# Changes to a minibinder against ribosomal RNA large subunit methyltransferase H

The target was ribosomal RNA large subunit methyltransferase H from a Synergistaceae bacterium.

Target sequence: MKLLFLSVGRMKSEPLTAVFSEYIRRISRYCPVSCETVRESKAKVPEITREEEGERLLRLITERDTLVLLDERGKMMSSLSYARWLSNRIELSAGRLCLLVGGAYGVSSRVRERADETVALSLMTLPHELCLVILAEQVYRAFSILRGSSYHHE

Starting binder sequence: GLSREEFLERLRRFLAEELREQLRKFFSNKNFKGKDEEVAQQFQQLDSVFSAILDLFLDDDFFDRFF

In silico complex, binder last:
């Protein structure tokens, strides 16, 4: 079973990139993990942008993969609930567990229809790069909880 | 390149600014009116995540690999 962090566009902030990479490194000790990005669309129309980015995203996902969309309208979970959820999905997924952070205009209807679940990191929209960092931290925290590490404080 | 202290200071400012913006959005958004407990829990969770991120820059192993 592999985790995939899937996103649109490159991270540009050097401090945030360092933090993201460190959490990915820590996660890799628990679980094989990979990161993929697709290029941002150069279209200036939201609908076309979503469709182009969606097509690129869907090419990376197989039918066996479990696709989780990160979206503020999704289900919010406590850190303990998220750890149990993550453990369950890792165990039950036939393919990879793919965690998707969409682009500036969100995702296409085809991506949304393909998504097996939608999960929220925050009740409000967060900046894209910060979403990736928070996602990585939360996944690492979940593994720490599952292994009884002192990283998480109740 | 920036020094460890300069990276940490820039990251602190960025995260503090984002926390303020989230508070402004929460208090100005009609959809969250009457949801004070949910908002407080969300703020505590974000603060915990941001604190953990900043603590990475106190970890010498992290700093040595990156700077």
């Amino acid at each position: 079973m592999k985790l995939l962090f899937l996103s649109v566009g490159r991270m540009k902030s050097e401090p945030l990139t360092a933090v993201f990479s460190e959490y990915i490194r820590r996660i890799s000790r628990y679980c094989p993990v990979s990161c993929e990005t697709v290029r941002e669309s150069k279209a200036k129309v939201p609908e076309i942008t979503r469709e182009e980015e969606g097509e690129r995203l869907l090419r990376l996902i197989t039918e066996r993969d479990t696709l989780v969309l990160l979206d503020e309208r999704g289900k919010m979970m406590s850190s303990l609930s998220y750890a149990r959820w993550l453990s369950n999905r890792i165990e039950l997924s036939a393919g990879r567990l793919c965690l998707l952070v969409g682009g500036a205009y969100g995702v296409s209807s085809r991506v949304r229809e393909r998504a097996d679940e939608t999960v929220a990191l925050s009740l409000m929209t967060l900046p894209h790069e910060l979403c990736l960092v928070i996602l990585a931290e939360q996944v690492y925290r979940a593994f720490s909880i599952l292994r009884g590490s002192s990283y998480h404080h109740e | 390149g920036l020094s460890r202290e300069e990276f940490l200071e820039r990251l602190r400012r960025f995260l503090a600014e984002e926390l303020r913006e989230q508070l402004r959005k929460f208090f100005s958004n009609k959809n969250f009116k009457g949801k004070d407990e949910e908002v407080a829990q969300q703020f505590q969770q974000l603060d915990s995540v941001f604190s953990a991120i900043l603590d990475l820059f106190l970890d010498d192993d992290f700093f040595d690999r990156f700077f």

All structures and binding outcomes described here were predicted by computation, and none was measured.

## Trial 1: Ser48Glu

Ser48Glu, in the binder's second helix, left predicted binding unchanged. Ser48 had only grazed the target's Arg141, and the longer glutamate merely brushed Arg141 and His152. Despite the opposite charges, no salt bridge formed with the arginine. The starting design was kept.

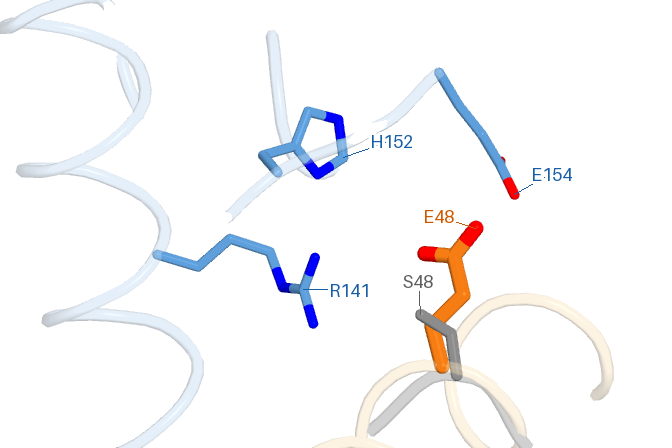
Ser48Glu near the target's Arg141, His152 and Glu154, with the old side chain gray, the new one orange and target residues blue. The close-ups each come from a single predicted structure, whose polar contacts are dashed; the description keeps to bonds found in a majority of the models.

## Trial 2: Val49Lys, Phe57Ile and Phe66Lys

Val49Lys, Phe57Ile and Phe66Lys together were strongly disfavored by the calculation. In the second helix, Val49 had rested against the target's Ile134 and Glu137, and Phe57 against Val19. Phe66, in the third helix, had covered the target's Ala18. The variant could not be docked reliably, so its contacts were unknown. Putting charges on two nonpolar contacts while shrinking another may have been costly, but no single change could be blamed. All were discarded.

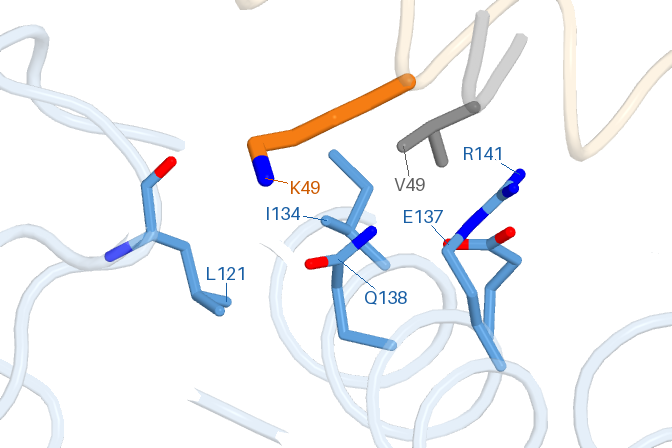
Val49Lys with the target's Leu121, Ile134, Glu137, Gln138 and Arg141.

## Trial 3: Val49Ile

Val49Ile was predicted to be tolerated. Isoleucine kept valine's contacts with the target's Ile134 and Glu137 and also reached Gln138. The site apparently had room for an extra carbon but offered no reward for it, and valine stayed.

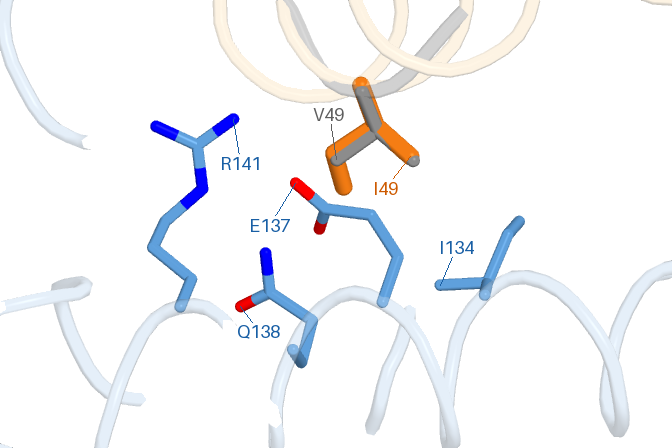
Val49Ile beside the target's Ile134, Glu137, Gln138 and Arg141.

## Trial 4: Gln22Lys

Gln22Lys, in the first helix, reduced predicted binding. Like glutamine, lysine hydrogen-bonded to the backbone of the target's Thr125 and lay against Leu126, and it added a contact with Met124. However, the binder's Lys25 lost Met124, and its Phe32 lost both Leu123 and Met124. A long, charged side chain here may have unsettled its neighbors' hold on this target loop. Glutamine was retained.

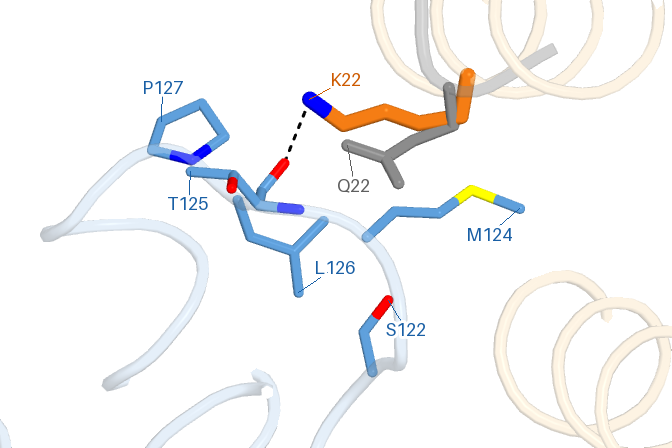
Gln22Lys along the target loop from Ser122 to Pro127.

## Trial 5: Glu38Asn

Glu38Asn, in the second helix, was predicted to be harmful. Glutamate had scarcely touched the target's Leu123, and asparagine made no lasting contact. Elsewhere, the binder's Lys25 and Phe32 lost the target's Met124, while Phe43 gained it and Phe66 reached the target's Glu14. The cost was probably indirect, since the residue's own contacts did not explain it. The change was dropped.

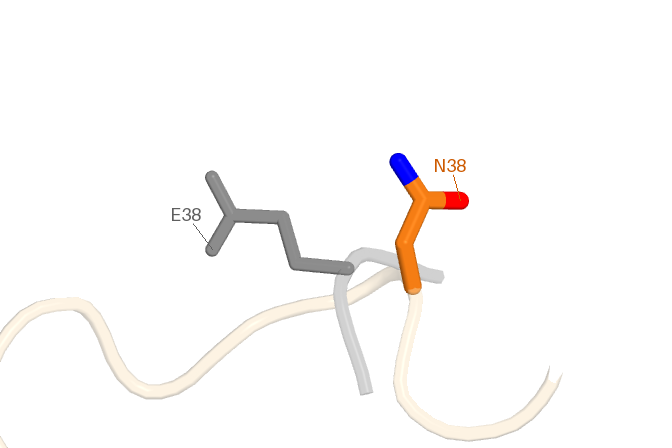
Glu38Asn, with no target residue close enough to be drawn.

## Trial 6: Val49Gln

With Val49Gln, predicted binding was unchanged. Glutamine preserved the packing against the target's Ile134 and Glu137 and formed hydrogen bonds to Glu137 and Gln138. The binder's Gln22 also gained a hydrogen bond to the target's Ser122 and a contact with Met124. Polar groups give up water on entering an interface, which may have offset the new bonds. The starting design remained the best design so far.

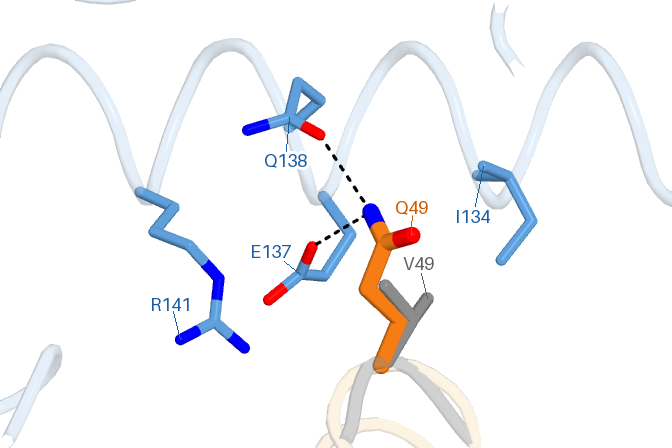
Val49Gln among the target's Ile134, Glu137, Gln138 and Arg141.

## Trial 7: Phe14Ile, Gln42Met and Asp59Ser

The combination of Phe14Ile, Gln42Met and Asp59Ser was predicted to be harmless. In the first helix, Ile14 touched the target's Pro15 and Leu16, where phenylalanine had touched Leu16 and Leu130. In the second, Gln42 had met only the target's Ser122, whereas the flexible, nonpolar methionine also reached Met76, Leu123 and Met124. Ser59, in a binder loop, lost aspartate's faint contact with the target's Arg26. Gains and losses may have cancelled, and the set was not adopted.

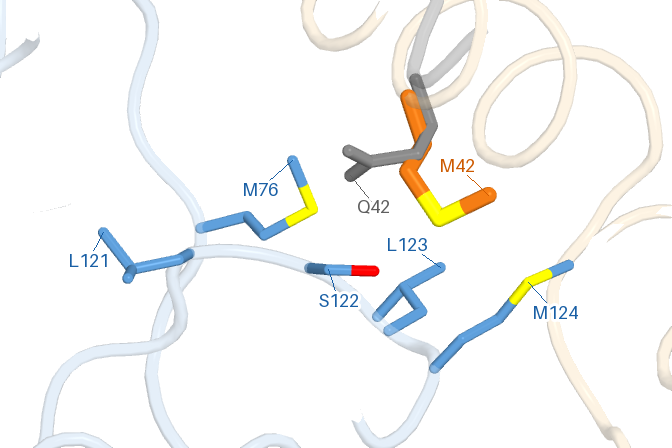
Gln42Met with the target's Met76 and Leu121 through Met124.

## Trial 8: Leu11Tyr

The calculation disfavored Leu11Tyr, in the first helix. Leucine had lightly touched the target's Pro15 and Leu16, and tyrosine settled against Pro15. Farther along the helix, Gln22 lost its hydrogen bond to the target's Thr125 backbone, and Lys25 lost Met124. The bulky ring may have shifted the helix, making a local gain expensive elsewhere. Leucine stayed.

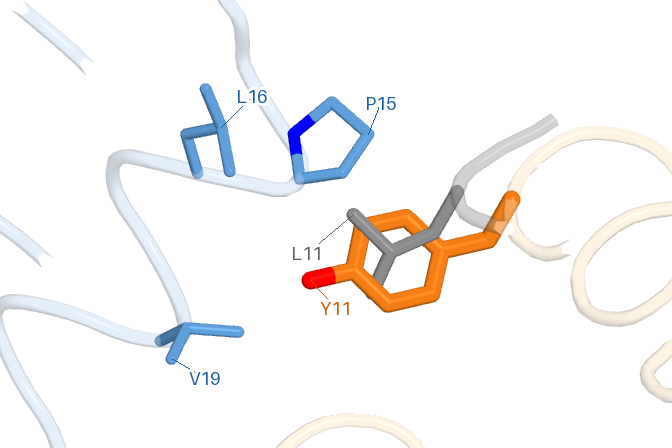
Leu11Tyr near the target's Pro15, Leu16 and Val19.

## Trial 9: Phe14Ile

Phe14Ile on its own was predicted to be advantageous. The smaller side chain kept the target's Leu16 and gave up packing against Leu130. Along the same helix, Arg10 gained the target's Pro15, Glu18 gained Leu126, and Gln22 formed a hydrogen bond to Ser122. Removing the ring perhaps let the helix sit better in this design, although no net benefit had appeared alongside the other changes of trial 7. This variant became the best design so far.

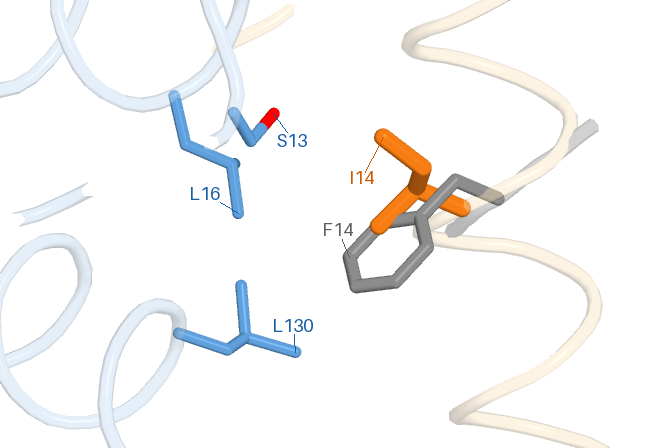
Phe14Ile beside the target's Ser13, Leu16 and Leu130.

## Trial 10: Arg4Lys, Val49Ile and Ala52Ser

Arg4Lys, Val49Ile and Ala52Ser were jointly predicted to be tolerated. Position 4, early in the first helix, had no persistent target contact with either residue, and Ile49 touched the target's Ile134 and Glu137 as valine had. In the second helix, Ser52 exchanged alanine's packing against the target's Tyr151 for a hydrogen bond to Arg141. These conservative changes seemed to trade comparable interactions, and none was carried forward.

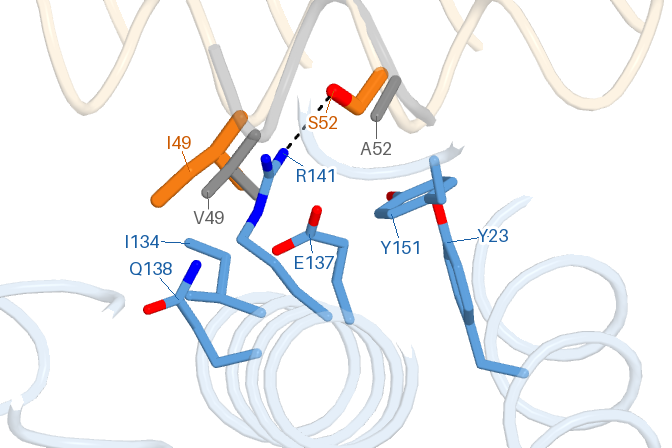
Val49Ile and Ala52Ser with the target's Tyr23, Ile134, Glu137, Gln138, Arg141 and Tyr151.

## Trial 11: Lys25Met, Ala52Leu and Phe66Ile

Predicted binding was greatly reduced by Lys25Met, Ala52Leu and Phe66Ile. Met25, in the first helix, still lay against the target's Met124 but could not reproduce lysine's hydrogen bonds to Thr125. Leu52 and Ile66 kept their predecessors' partners, the target's Tyr151 and Ala18. Elsewhere, the binder's Gln22 and Gln45 lost hydrogen bonds to the target's Ser122 and Gln138, and Phe26 lost Leu123. Lost polar contacts, crowding at position 52 or removal of the ring at 66 could each have contributed. The set was rejected.

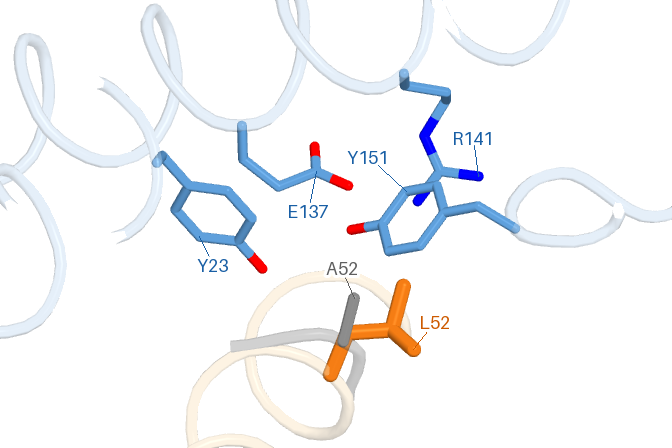
Ala52Leu among the target's Tyr23, Glu137, Arg141 and Tyr151.

## Trial 12: Arg10Lys, Phe32Leu and Ser48Ala

Arg10Lys, Phe32Leu and Ser48Ala left predicted binding about where it was. Lys10 touched the target's Pro15 as arginine had. In the loop after the first helix, Leu32 held the target's Met124 but lost Leu123, as did the binder's Phe26. Ala48 lacked the hydroxyl with which serine had by then bonded to the target's Arg141. The lost contacts appeared dispensable here, but the changes brought no advantage and were not kept.

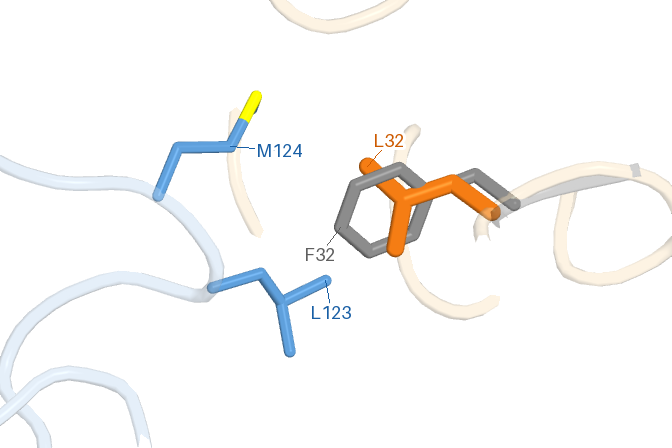
Phe32Leu next to the target's Leu123 and Met124.

## Trial 13: Phe7Ile, Phe32Tyr and Phe66Tyr

The calculation favored Phe7Ile, Phe32Tyr and Phe66Tyr together. Ile7, in the first helix, kept the target's Pro15 and let go of Glu14. Tyr32 retained the packing against the target's Leu123 and Met124 and added a hydrogen bond to the Leu123 backbone. Where Phe66 had covered only the target's Ala18, Tyr66 extended over Ser21 and Glu22, bonding to their backbones and to the Glu22 side chain. The binder's Phe62 and Phe67 gained contacts on the same target helix, although Asp59 lost a salt bridge to the target's Arg26.

Tyrosine can add hydrogen bonds without sacrificing an aromatic surface. That plausibly helped, though no change was tested alone. All three entered the best design so far.

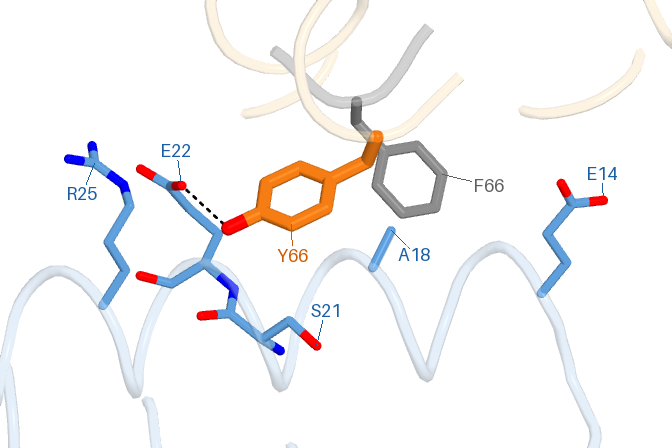
Phe66Tyr against the target's Glu14, Ala18, Ser21, Glu22 and Arg25.

## Trial 14: Leu11Ser, Lys25Ala and Gln42Asp

Leu11Ser, Lys25Ala and Gln42Asp were predicted to be damaging as a group. Ser11 still touched the target's Pro15, but Ala25 lost lysine's contacts with Met124 and Thr125. Asp42 added to glutamine's contact with the target's Leu123, reaching Met76 and Ser122 and hydrogen-bonding to Ser122 and the Leu123 backbone. Meanwhile the binder's Ile7, Glu18 and Gln22 each lost a contact. A looser first helix, or the cost of placing a charge beside nonpolar residues, may have outweighed the new bonds. None of the changes was retained.

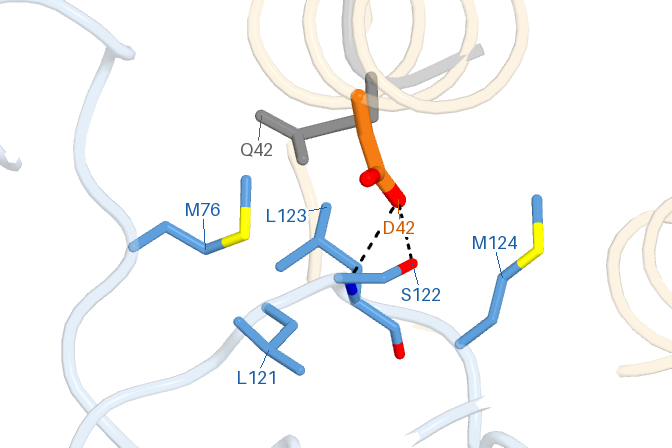
Gln42Asp with the target's Met76 and Leu121 through Met124.

## Trial 15: Ile14Phe, Leu15Met and Gln45Asn

Ile14Phe, Leu15Met and Gln45Asn were predicted to be harmless overall. Ile14 had by then only skimmed the target's Ser13, Leu16 and Leu130, and the restored ring pressed against Leu130. Next to it, Met15 lost leucine's slight contact with Leu130. In the second helix, the shorter Asn45 lost glutamine's hydrogen bond to the target's Gln138. The result suggested that isoleucine's advantage at position 14 depended on its surroundings. The best design so far stood.

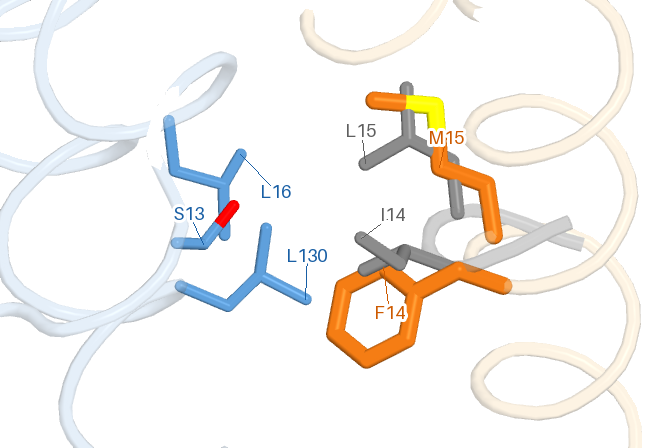
Ile14Phe and Leu15Met near the target's Ser13, Leu16 and Leu130.

## Trial 16: Leu15Phe, Phe26Ala and Gln42Met

Leu15Phe, Phe26Ala and Gln42Met improved predicted binding. Phe15 lay against the target's Leu130, which leucine had hardly reached. Ala26, in the first helix, kept only a trace of phenylalanine's contact with the target's Met124. Met42 spanned the target's Met76, Ser122 and Leu123, where glutamine had met only Leu123. The binder's Gln45 gained a hydrogen bond to the target's Met77 backbone and Val49 reached Gln138, while Lys25 lost its bonds to Thr125.

Better nonpolar coverage probably outweighed the losses, but the credit could not be divided, and Met42 had brought no net gain in trial 7. All three changes were kept.

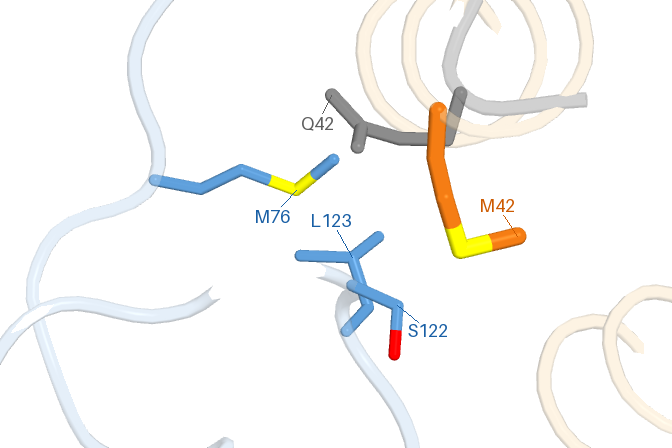
Gln42Met beside the target's Met76, Ser122 and Leu123.

## The best design

The design from trial 16 was the best overall, with a confidently modelled interface and predicted binding far better than at the start. It carried Phe7Ile, Phe14Ile, Leu15Phe, Phe26Ala, Phe32Tyr, Gln42Met and Phe66Tyr.

Final binder sequence: GLSREEILERLRRIFAEELREQLRKAFSNKNYKGKDEEVAQMFQQLDSVFSAILDLFLDDDFFDRYF

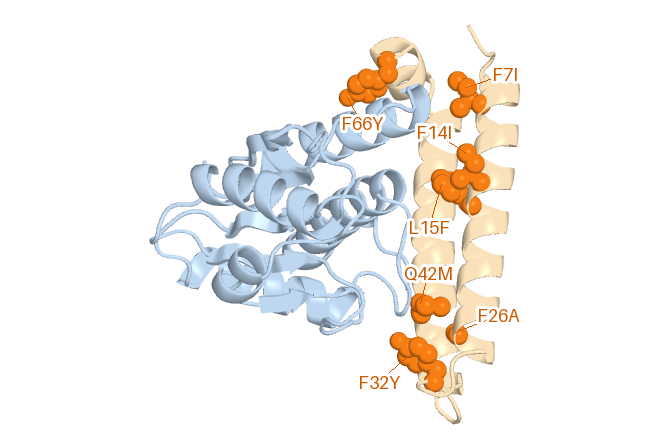
The final complex, with the target pale blue, the binder pale orange and side chains that differ from the start as orange spheres.

## What the predictions favored against this target

Along the target helix from Glu14 to Arg26, the predictions favored broad nonpolar coverage. The binder's Ile7 and Leu11 met Pro15, while Ile53, Leu56, Phe57 and Phe62 gathered around Val19. At the target's Glu22, the binder's Arg65 supplied a salt bridge, and Tyr66 combined packing with hydrogen bonds.

At the target loop from Ser122 to Pro127, the favored designs mixed packing with backbone hydrogen bonds. The binder's Gln22 and Tyr32 provided both, supported by Glu18, Lys25 and the nonpolar Met42, which also reached the target's Met76. Lys25's own hydrogen bonds proved dispensable, although both sets that replaced this residue were disfavored.

On the target helix from Leu130 to Arg141, the binder's Phe15 covered Leu130, with the smaller Ile14 beside it, and Val49 and Phe50 covered Ile134. Position 49 accepted valine, isoleucine or glutamine about equally, and varying position 48 gained nothing.

The predictions argued against lysine at binder position 22, tyrosine at 11 and asparagine at 38. They argued most strongly against the sets containing lysines at 49 and 66, or leucine at 52 with isoleucine at 66, though individual causes remained unresolved. Extra contacts at one residue were no guarantee of improvement, especially when the binder's hold on the target loop loosened elsewhere.